# Designing a nanobody against a DUF4258 protein

The target is a DUF4258 domain-containing protein from Geodermatophilaceae.

Target sequence: MRIEILATARKHGVADDDILHALRNAVVDYPHQGDHELTMAVGPARNGVTMVEVGYLTSEDGLLVVIHAMRARRKYREGG

Starting nanobody, numbered sequentially along its chain: QWQLVESGGGLVQAGGSLRLSCTASGFTGRILAMGWYRQTAGNEREWVAFIRRSGITSYADSVKGRFTISRDNAKNTVYLQMNSLKPEDTAVYYCATLELDRGELYLYWGQGTPVTVSS

Folding the sequences together gives this model.
Amino acid sequence: MRIEILATARKHGVADDDILHALRNAVVDYPHQGDHELTMAVGPARNGVTMVEVGYLTSEDGLLVVIHAMRARRKYREGG
Amino acid sequence: QWQLVESGGGLVQAGGSLRLSCTASGFTGRILAMGWYRQTAGNEREWVAFIRRSGITSYADSVKGRFTISRDNAKNTVYLQMNSLKPEDTAVYYCATLELDRGELYLYWGQGTPVTVSS
């Protein structure tokens, strides 16, 4: 898997190794709501606790170009 | 209203096995994946395993080869088969669901089921 991480992906302070860990261990992926060429993936950071949301484009030669990465906010709902 | 109903926790000797189950109901959005977190005393919850709607699985390194997650799509139920249990697997295990609702992704946790592995 070939991955290039752009400066825009680093603006929220997620380390490159955490971005890569999240992609390798993603637990979901889905197309971005506003731009369906953008794939969103969510997976764990290296600590196993923090989930990272990663947005990437796939070039025609199969390179993943990461343009977004952010620690995912946990939304906790109790009771039902 | 949404529910996550967990079962299967308990006390087991090291080397033993347990099978956890969790049934999801009442979600208005699309459930993309279900899985398990665990929490030991004094620590944050950490992921254990997830299974997507497609059947694709993901495991934390600490449980690979020992735990197996599986899904019954007809019942919105997931199972965690835990084999070769070690004392360090002692934790409260939380069922977790990732739901896509109106373009936003939500993580839900159940109330947890305690697992104790004695030496």

Every structure and outcome here is computed rather than measured, with each effect judged by comparing predicted interfaces.

1. The starting nanobody is the first template, and R52L replaces a CDR2 arginine that lies against target V27 and V28, hydrogen-bonds to the A26 backbone and forms a salt bridge with D29. The variant is predicted to bind far worse. The model cannot place it reliably, so there are no new contacts to read, but leucine's branched bulk may fit poorly where a flexible arginine can bend away.

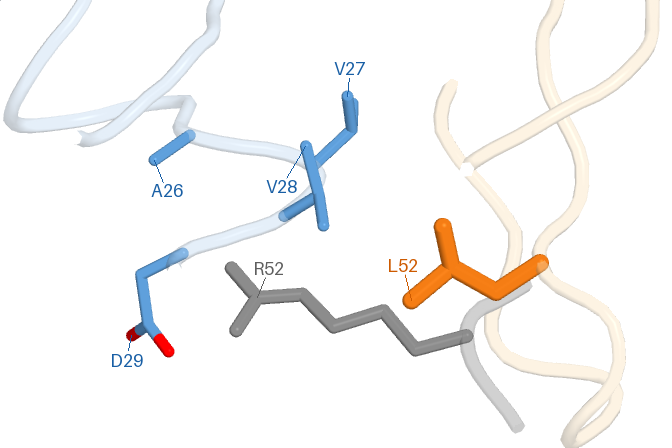
R52L, with the old side chain in gray, the new one in orange and target A26, V27, V28 and D29 in blue. These views use one predicted model apiece and draw its polar contacts as dashes; the text counts only contacts that most of the models share.

2. F50Y adds a hydroxyl to a CDR2 ring that rests on target V27 and M51. By the model, this variant is far less likely to bind, and its position on the target is uncertain. Both target side chains are nonpolar, so the hydroxyl may be buried without a hydrogen-bond partner, or may simply lack room.

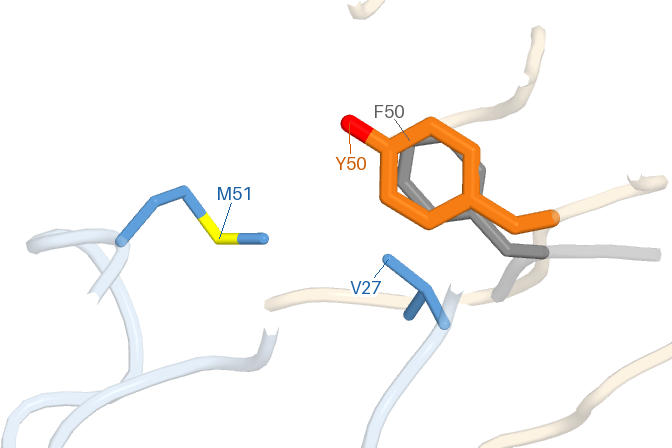
F50Y beside target V27 and M51.

3. In CDR1, L32T changes a leucine that touches target V28 and Y30. The mutation is predicted to weaken binding greatly, and no trustworthy complex emerges. Threonine is shorter and more polar, so it probably cannot cover the valine and the aromatic ring as leucine does.

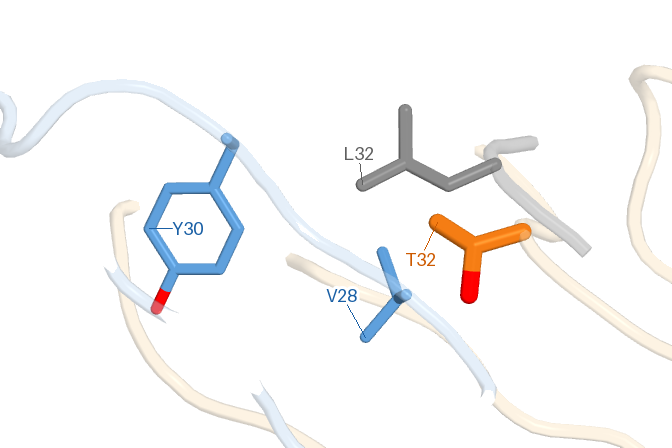
L32T with target V28 and Y30.

4. L105F puts an aromatic ring in place of a CDR3 leucine that contacts target V42. It is predicted to destabilize the complex severely. With no dependable pose, the reason is a guess: phenylalanine keeps the hydrophobic character but may be too large and rigid for the space.

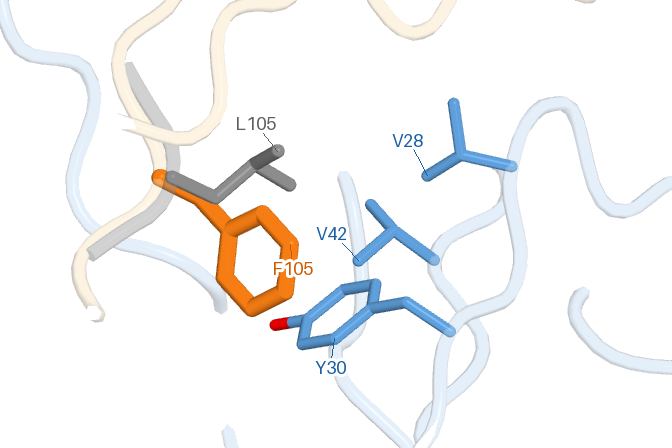
L105F laid onto the template's pose, near target V28, Y30 and V42.

5. A33V enlarges a CDR1 alanine that only grazes target V27 and V28. Predicted binding is about the same, so the template keeps alanine. The valine makes fuller contact with both residues, and binder Y37 gains packing and a hydrogen bond at target V49. However, binder R52 lets go of target A26 and V27, so the gains and losses may cancel.

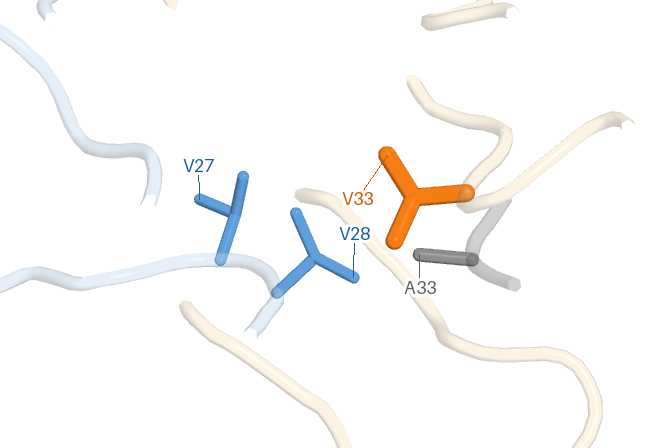
A33V next to target V27 and V28.

6. L105S swaps the CDR3 leucine on target V42 for a small, polar serine. The variant is predicted to bind worse. Serine touches target Y30 instead of V42, and its short side chain is probably a poor substitute for leucine's hydrophobic surface.

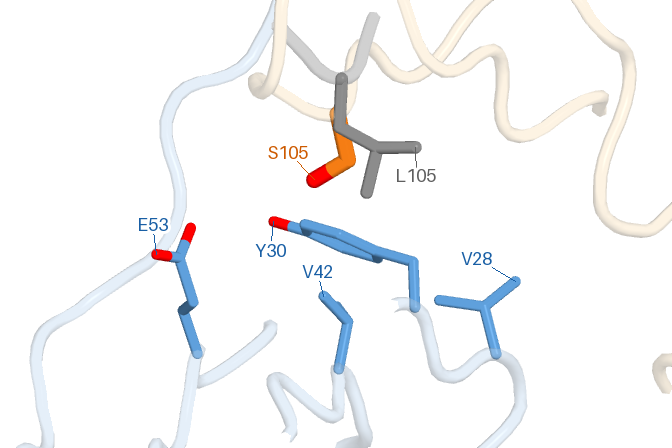
L105S among target V28, Y30, V42 and E53.

7. Y106H alters a CDR3 tyrosine that lies along target K75 and R77. By the model, the variant is about as likely to bind as the template, and it is not kept. Histidine holds on to K75 but not R77, and binder R52 slips off target V27. Those lost contacts apparently contribute little in this pose.

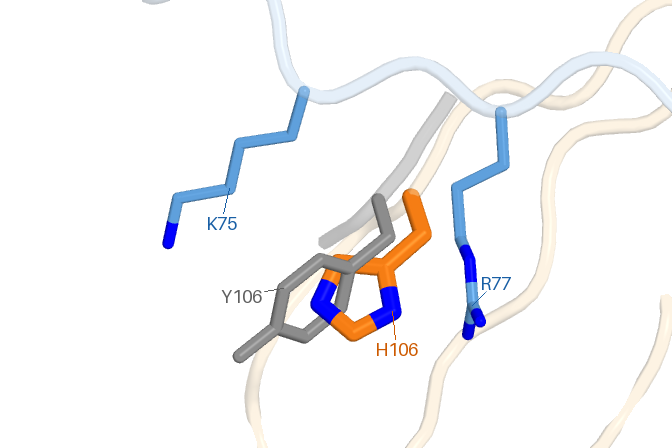
Y106H with target K75 and R77.

8. R102Q removes the charge from a CDR3 arginine that just brushes target Q33. The mutation is predicted to leave binding essentially unchanged, and the template stays as it is. Glutamine makes the same marginal contact, which suggests a position at the edge of the interface.

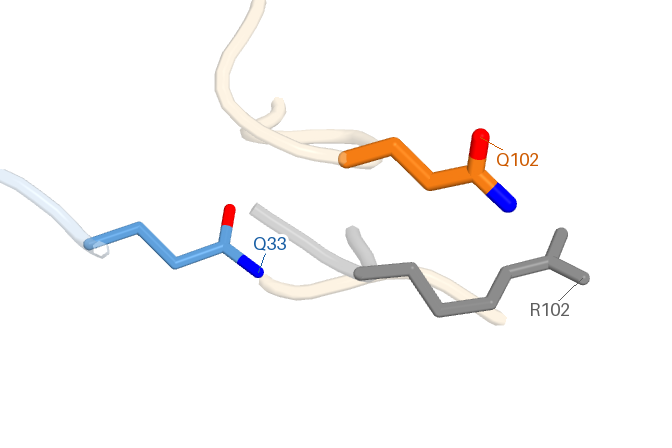
R102Q near target Q33.

9. R52A cuts back to a methyl group the CDR2 arginine that contacts target A26, V27 and V28 and pairs with D29. This variant is predicted to bind far better and becomes the template. Alanine still touches V28. Elsewhere, binder Y37 settles against target V49 and hydrogen-bonds to its backbone, while binder L98 reaches target M51. Since leucine at 52 does so poorly, small size is the likely advantage: it may let the nanobody seat itself better on the hydrophobic strands, outweighing the lost salt bridge.

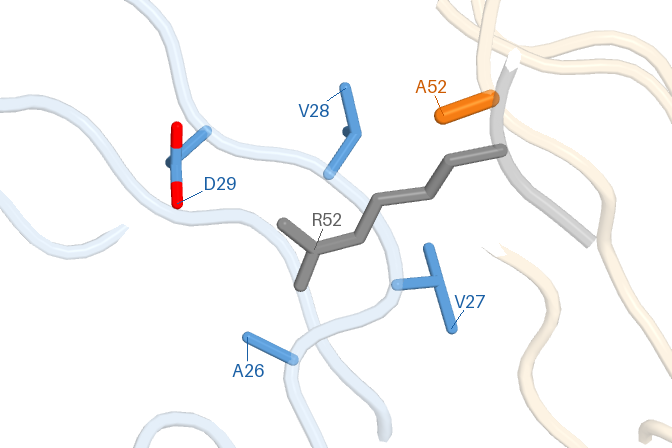
R52A beside target A26, V27, V28 and D29.

10. Y108E puts a negative charge on a CDR3 position whose tyrosine, in the new template, leans on target K75. The mutation is predicted to strengthen binding and joins R52A in the template. Glutamate touches target R74 and K75, forming a salt bridge with R74 and a hydrogen bond to the K75 backbone. Binder E99 and D101 gain salt bridges to K75, and binder T28 hydrogen-bonds to it. In exchange, binder L107 and W109 lose backbone hydrogen bonds with K75, and binder W2 leaves target Y76. A better charge match with this basic loop probably explains the net gain.

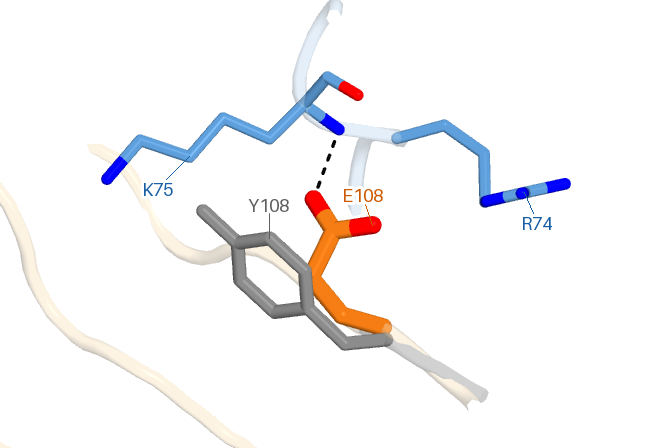
Y108E with target R74 and K75.

11. L107W changes a CDR3 leucine whose side chain meets target M51 and whose backbone hydrogen-bonds to that of target R73. It is predicted to impair binding severely, and the model finds no convincing arrangement for the pair. The large indole may crowd M51 and pull the paired backbones apart.

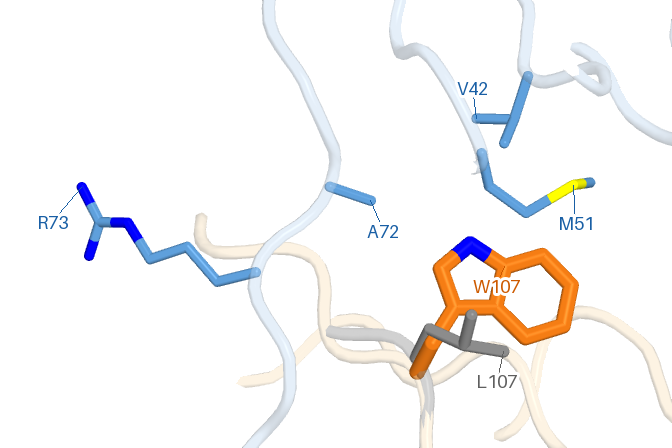
L107W among target V42, M51, A72 and R73.

12. In CDR2, S58N lengthens a serine that touches target V27. The variant is predicted to bind about as well as the template, so serine stays. Asparagine keeps the V27 contact, and binder E104 comes up against target R73. There seems to be room here for a larger polar group, but little reward for it.

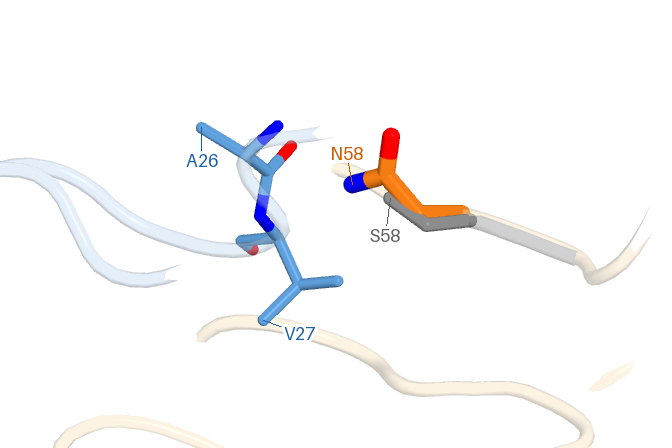
S58N next to target A26 and V27.

13. L98F replaces a CDR3 leucine nestled against target V42 and M51. The model makes this variant far less likely to bind and gives it no reliable pose. Leucine probably fills this space already, so a wider, flat ring would push the two surfaces apart.

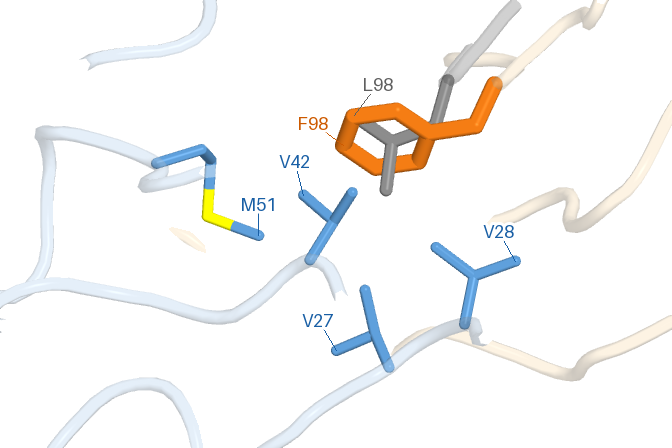
L98F with target V27, V28, V42 and M51.

14. L105Y changes the CDR3 leucine that now contacts target V42, E53 and A72 and shares a backbone hydrogen bond with R73. Binding is predicted to be much weaker, and the modelled complex is too uncertain to interpret. Together with L105F on the earlier template, this suggests that the site cannot accommodate an aromatic ring.

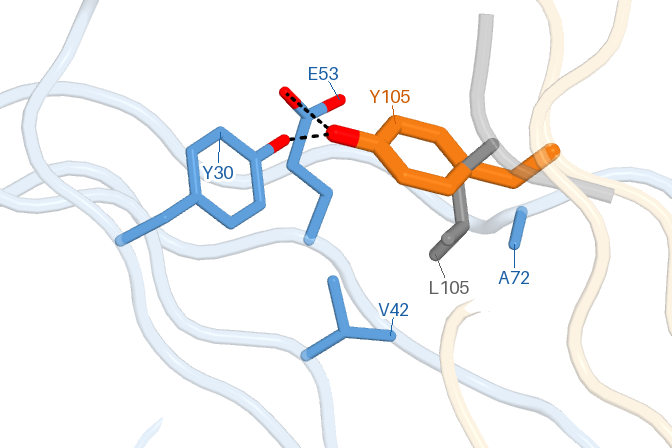
L105Y among target Y30, V42, E53 and A72.

15. Y106R introduces a positive charge where the CDR3 tyrosine now rests against target R73, R74 and K75. The mutation is predicted to destabilize the complex greatly. The arginine ends up close to K75, which loses its hydrogen bond with binder T28 and its salt bridge with binder E99. Binder A52 also parts from target V28. Repulsion from the basic loop is the likely cause.

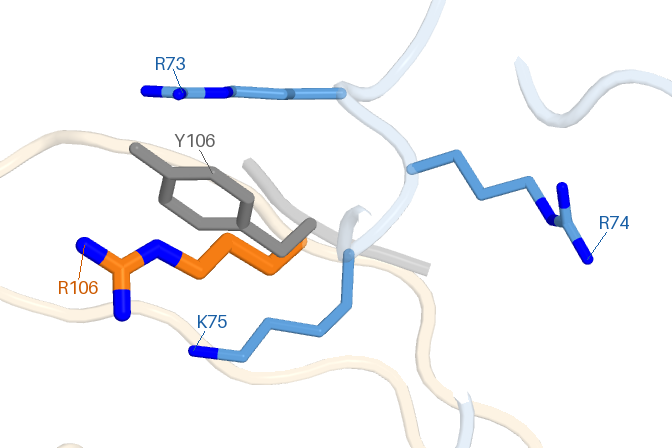
Y106R beside target R73, R74 and K75.

16. Y106D puts a negative charge in place of the same tyrosine on target R73, R74 and K75. Predicted binding hardly changes, and the template keeps tyrosine. Aspartate forms salt bridges with R73 and K75, binder E44 pairs with target R74, and binder W2 and R45 touch target Y76. But K75 gives up its polar bonds to binder T28, E99 and D101. The new acid may mostly compete for a lysine that already has partners.

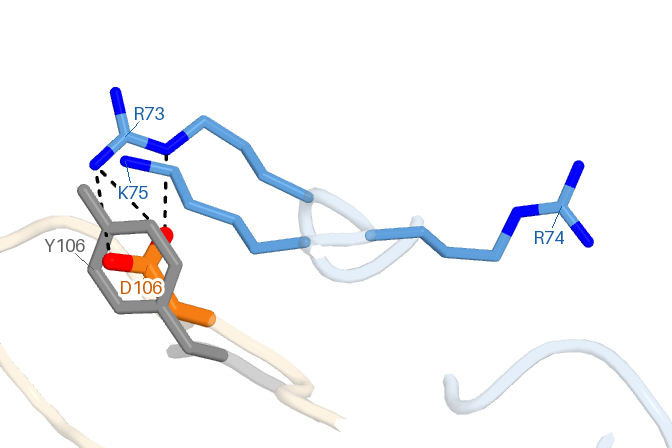
Y106D beside target R73, R74 and K75.

17. S58K replaces the CDR2 serine on target V27 with a long, positive lysine. By the model, the variant is about equally likely to bind, and it is not carried forward. Lysine touches target A26 as well as V27, while binder W47 loses its V27 contact. As with asparagine, the tolerance suggests that this side chain has a way out toward solvent.

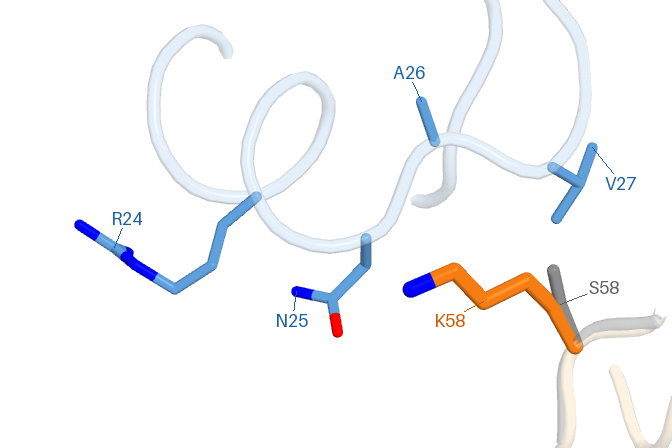
S58K near target R24, N25, A26 and V27.

18. L107D makes an acid of the CDR3 leucine that sits on target M51 and pairs its backbone with R73. The variant is predicted to bind worse. Aspartate keeps both contacts, but binder W47 leaves M51, and target V49 loses its hydrogen bond from binder Y37 and its contact with binder E44. Binder R45 and E104 gain contacts with target V49 and R73, respectively. Although the basic loop is close, this side chain faces methionine, where a charge is probably costly to bury.

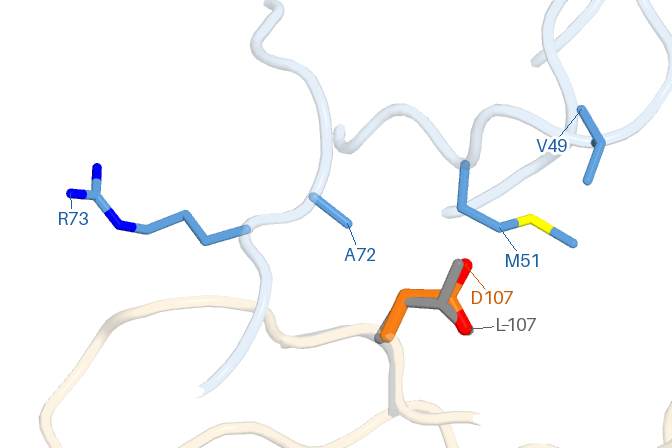
L107D with target V49, M51, A72 and R73.

19. L105K places a lysine where the CDR3 leucine meets target V42, E53 and A72. The mutation is predicted to impair binding greatly. Lysine keeps the backbone bond to target R73, forms a salt bridge with E53 and hydrogen-bonds to Y30, and binder S58 gains a hydrogen bond to the target A26 backbone. However, the V42 and A72 contacts vanish, and binder L98 and L100 lift off target M51 and Y30, respectively. The new polar bonds apparently cannot repay the lost hydrophobic packing.

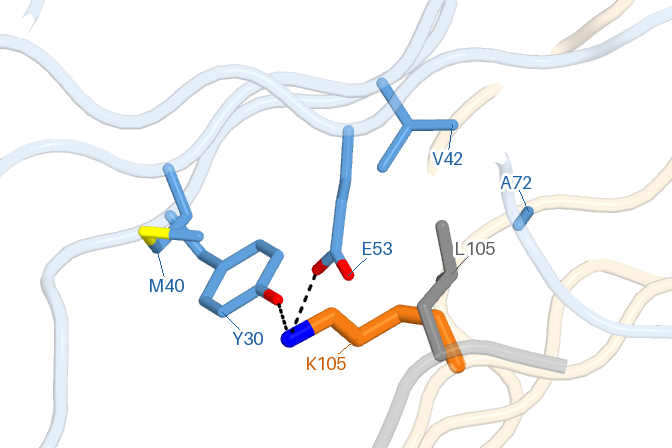
L105K among target Y30, M40, V42, E53 and A72.

The best design carries R52A and Y108E and is predicted to bind far better than the starting nanobody.

Final sequence: QWQLVESGGGLVQAGGSLRLSCTASGFTGRILAMGWYRQTAGNEREWVAFIARSGITSYADSVKGRFTISRDNAKNTVYLQMNSLKPEDTAVYYCATLELDRGELYLEWGQGTPVTVSS

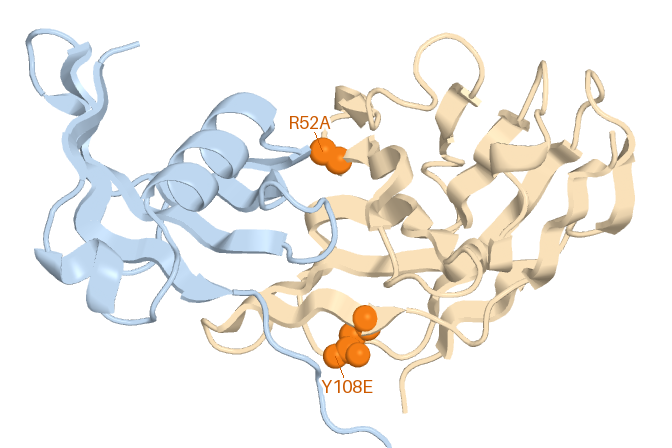
The final complex, with the target in pale blue, the binder in pale orange and the side chains changed by R52A and Y108E as orange spheres.

Against this target, the predictions favor a closely fitted hydrophobic surface over the strand residues V27, V28, Y30, V42 and M51. Binder leucines 32, 98, 100, 105 and 107 supply much of it, along with F50. Framework Y37 and W47 add packing and hydrogen bonds to the backbone of target V49 and G48. At binder position 52, alanine is strongly preferred to arginine or leucine, even at the cost of a salt bridge.

The predictions also favor acidic partners for the target's basic loop of R73, R74 and K75. Binder E99, D101, E104 and E108 provide them, while the backbones of binder L105 and L107 hydrogen-bond to target R73. A further acid at binder 106 brings no predicted gain, and the substitutions tried at binder 33, 58 and 102 make little difference.

The changes to avoid, by the model, are aromatic rings at binder 98, 105 and 107, polar or charged replacements for the leucines at 32, 105 and 107, a hydroxyl on F50, and arginine at 106. Charge is predicted to help where it complements the basic loop, while the strands favor nonpolar side chains of the right size.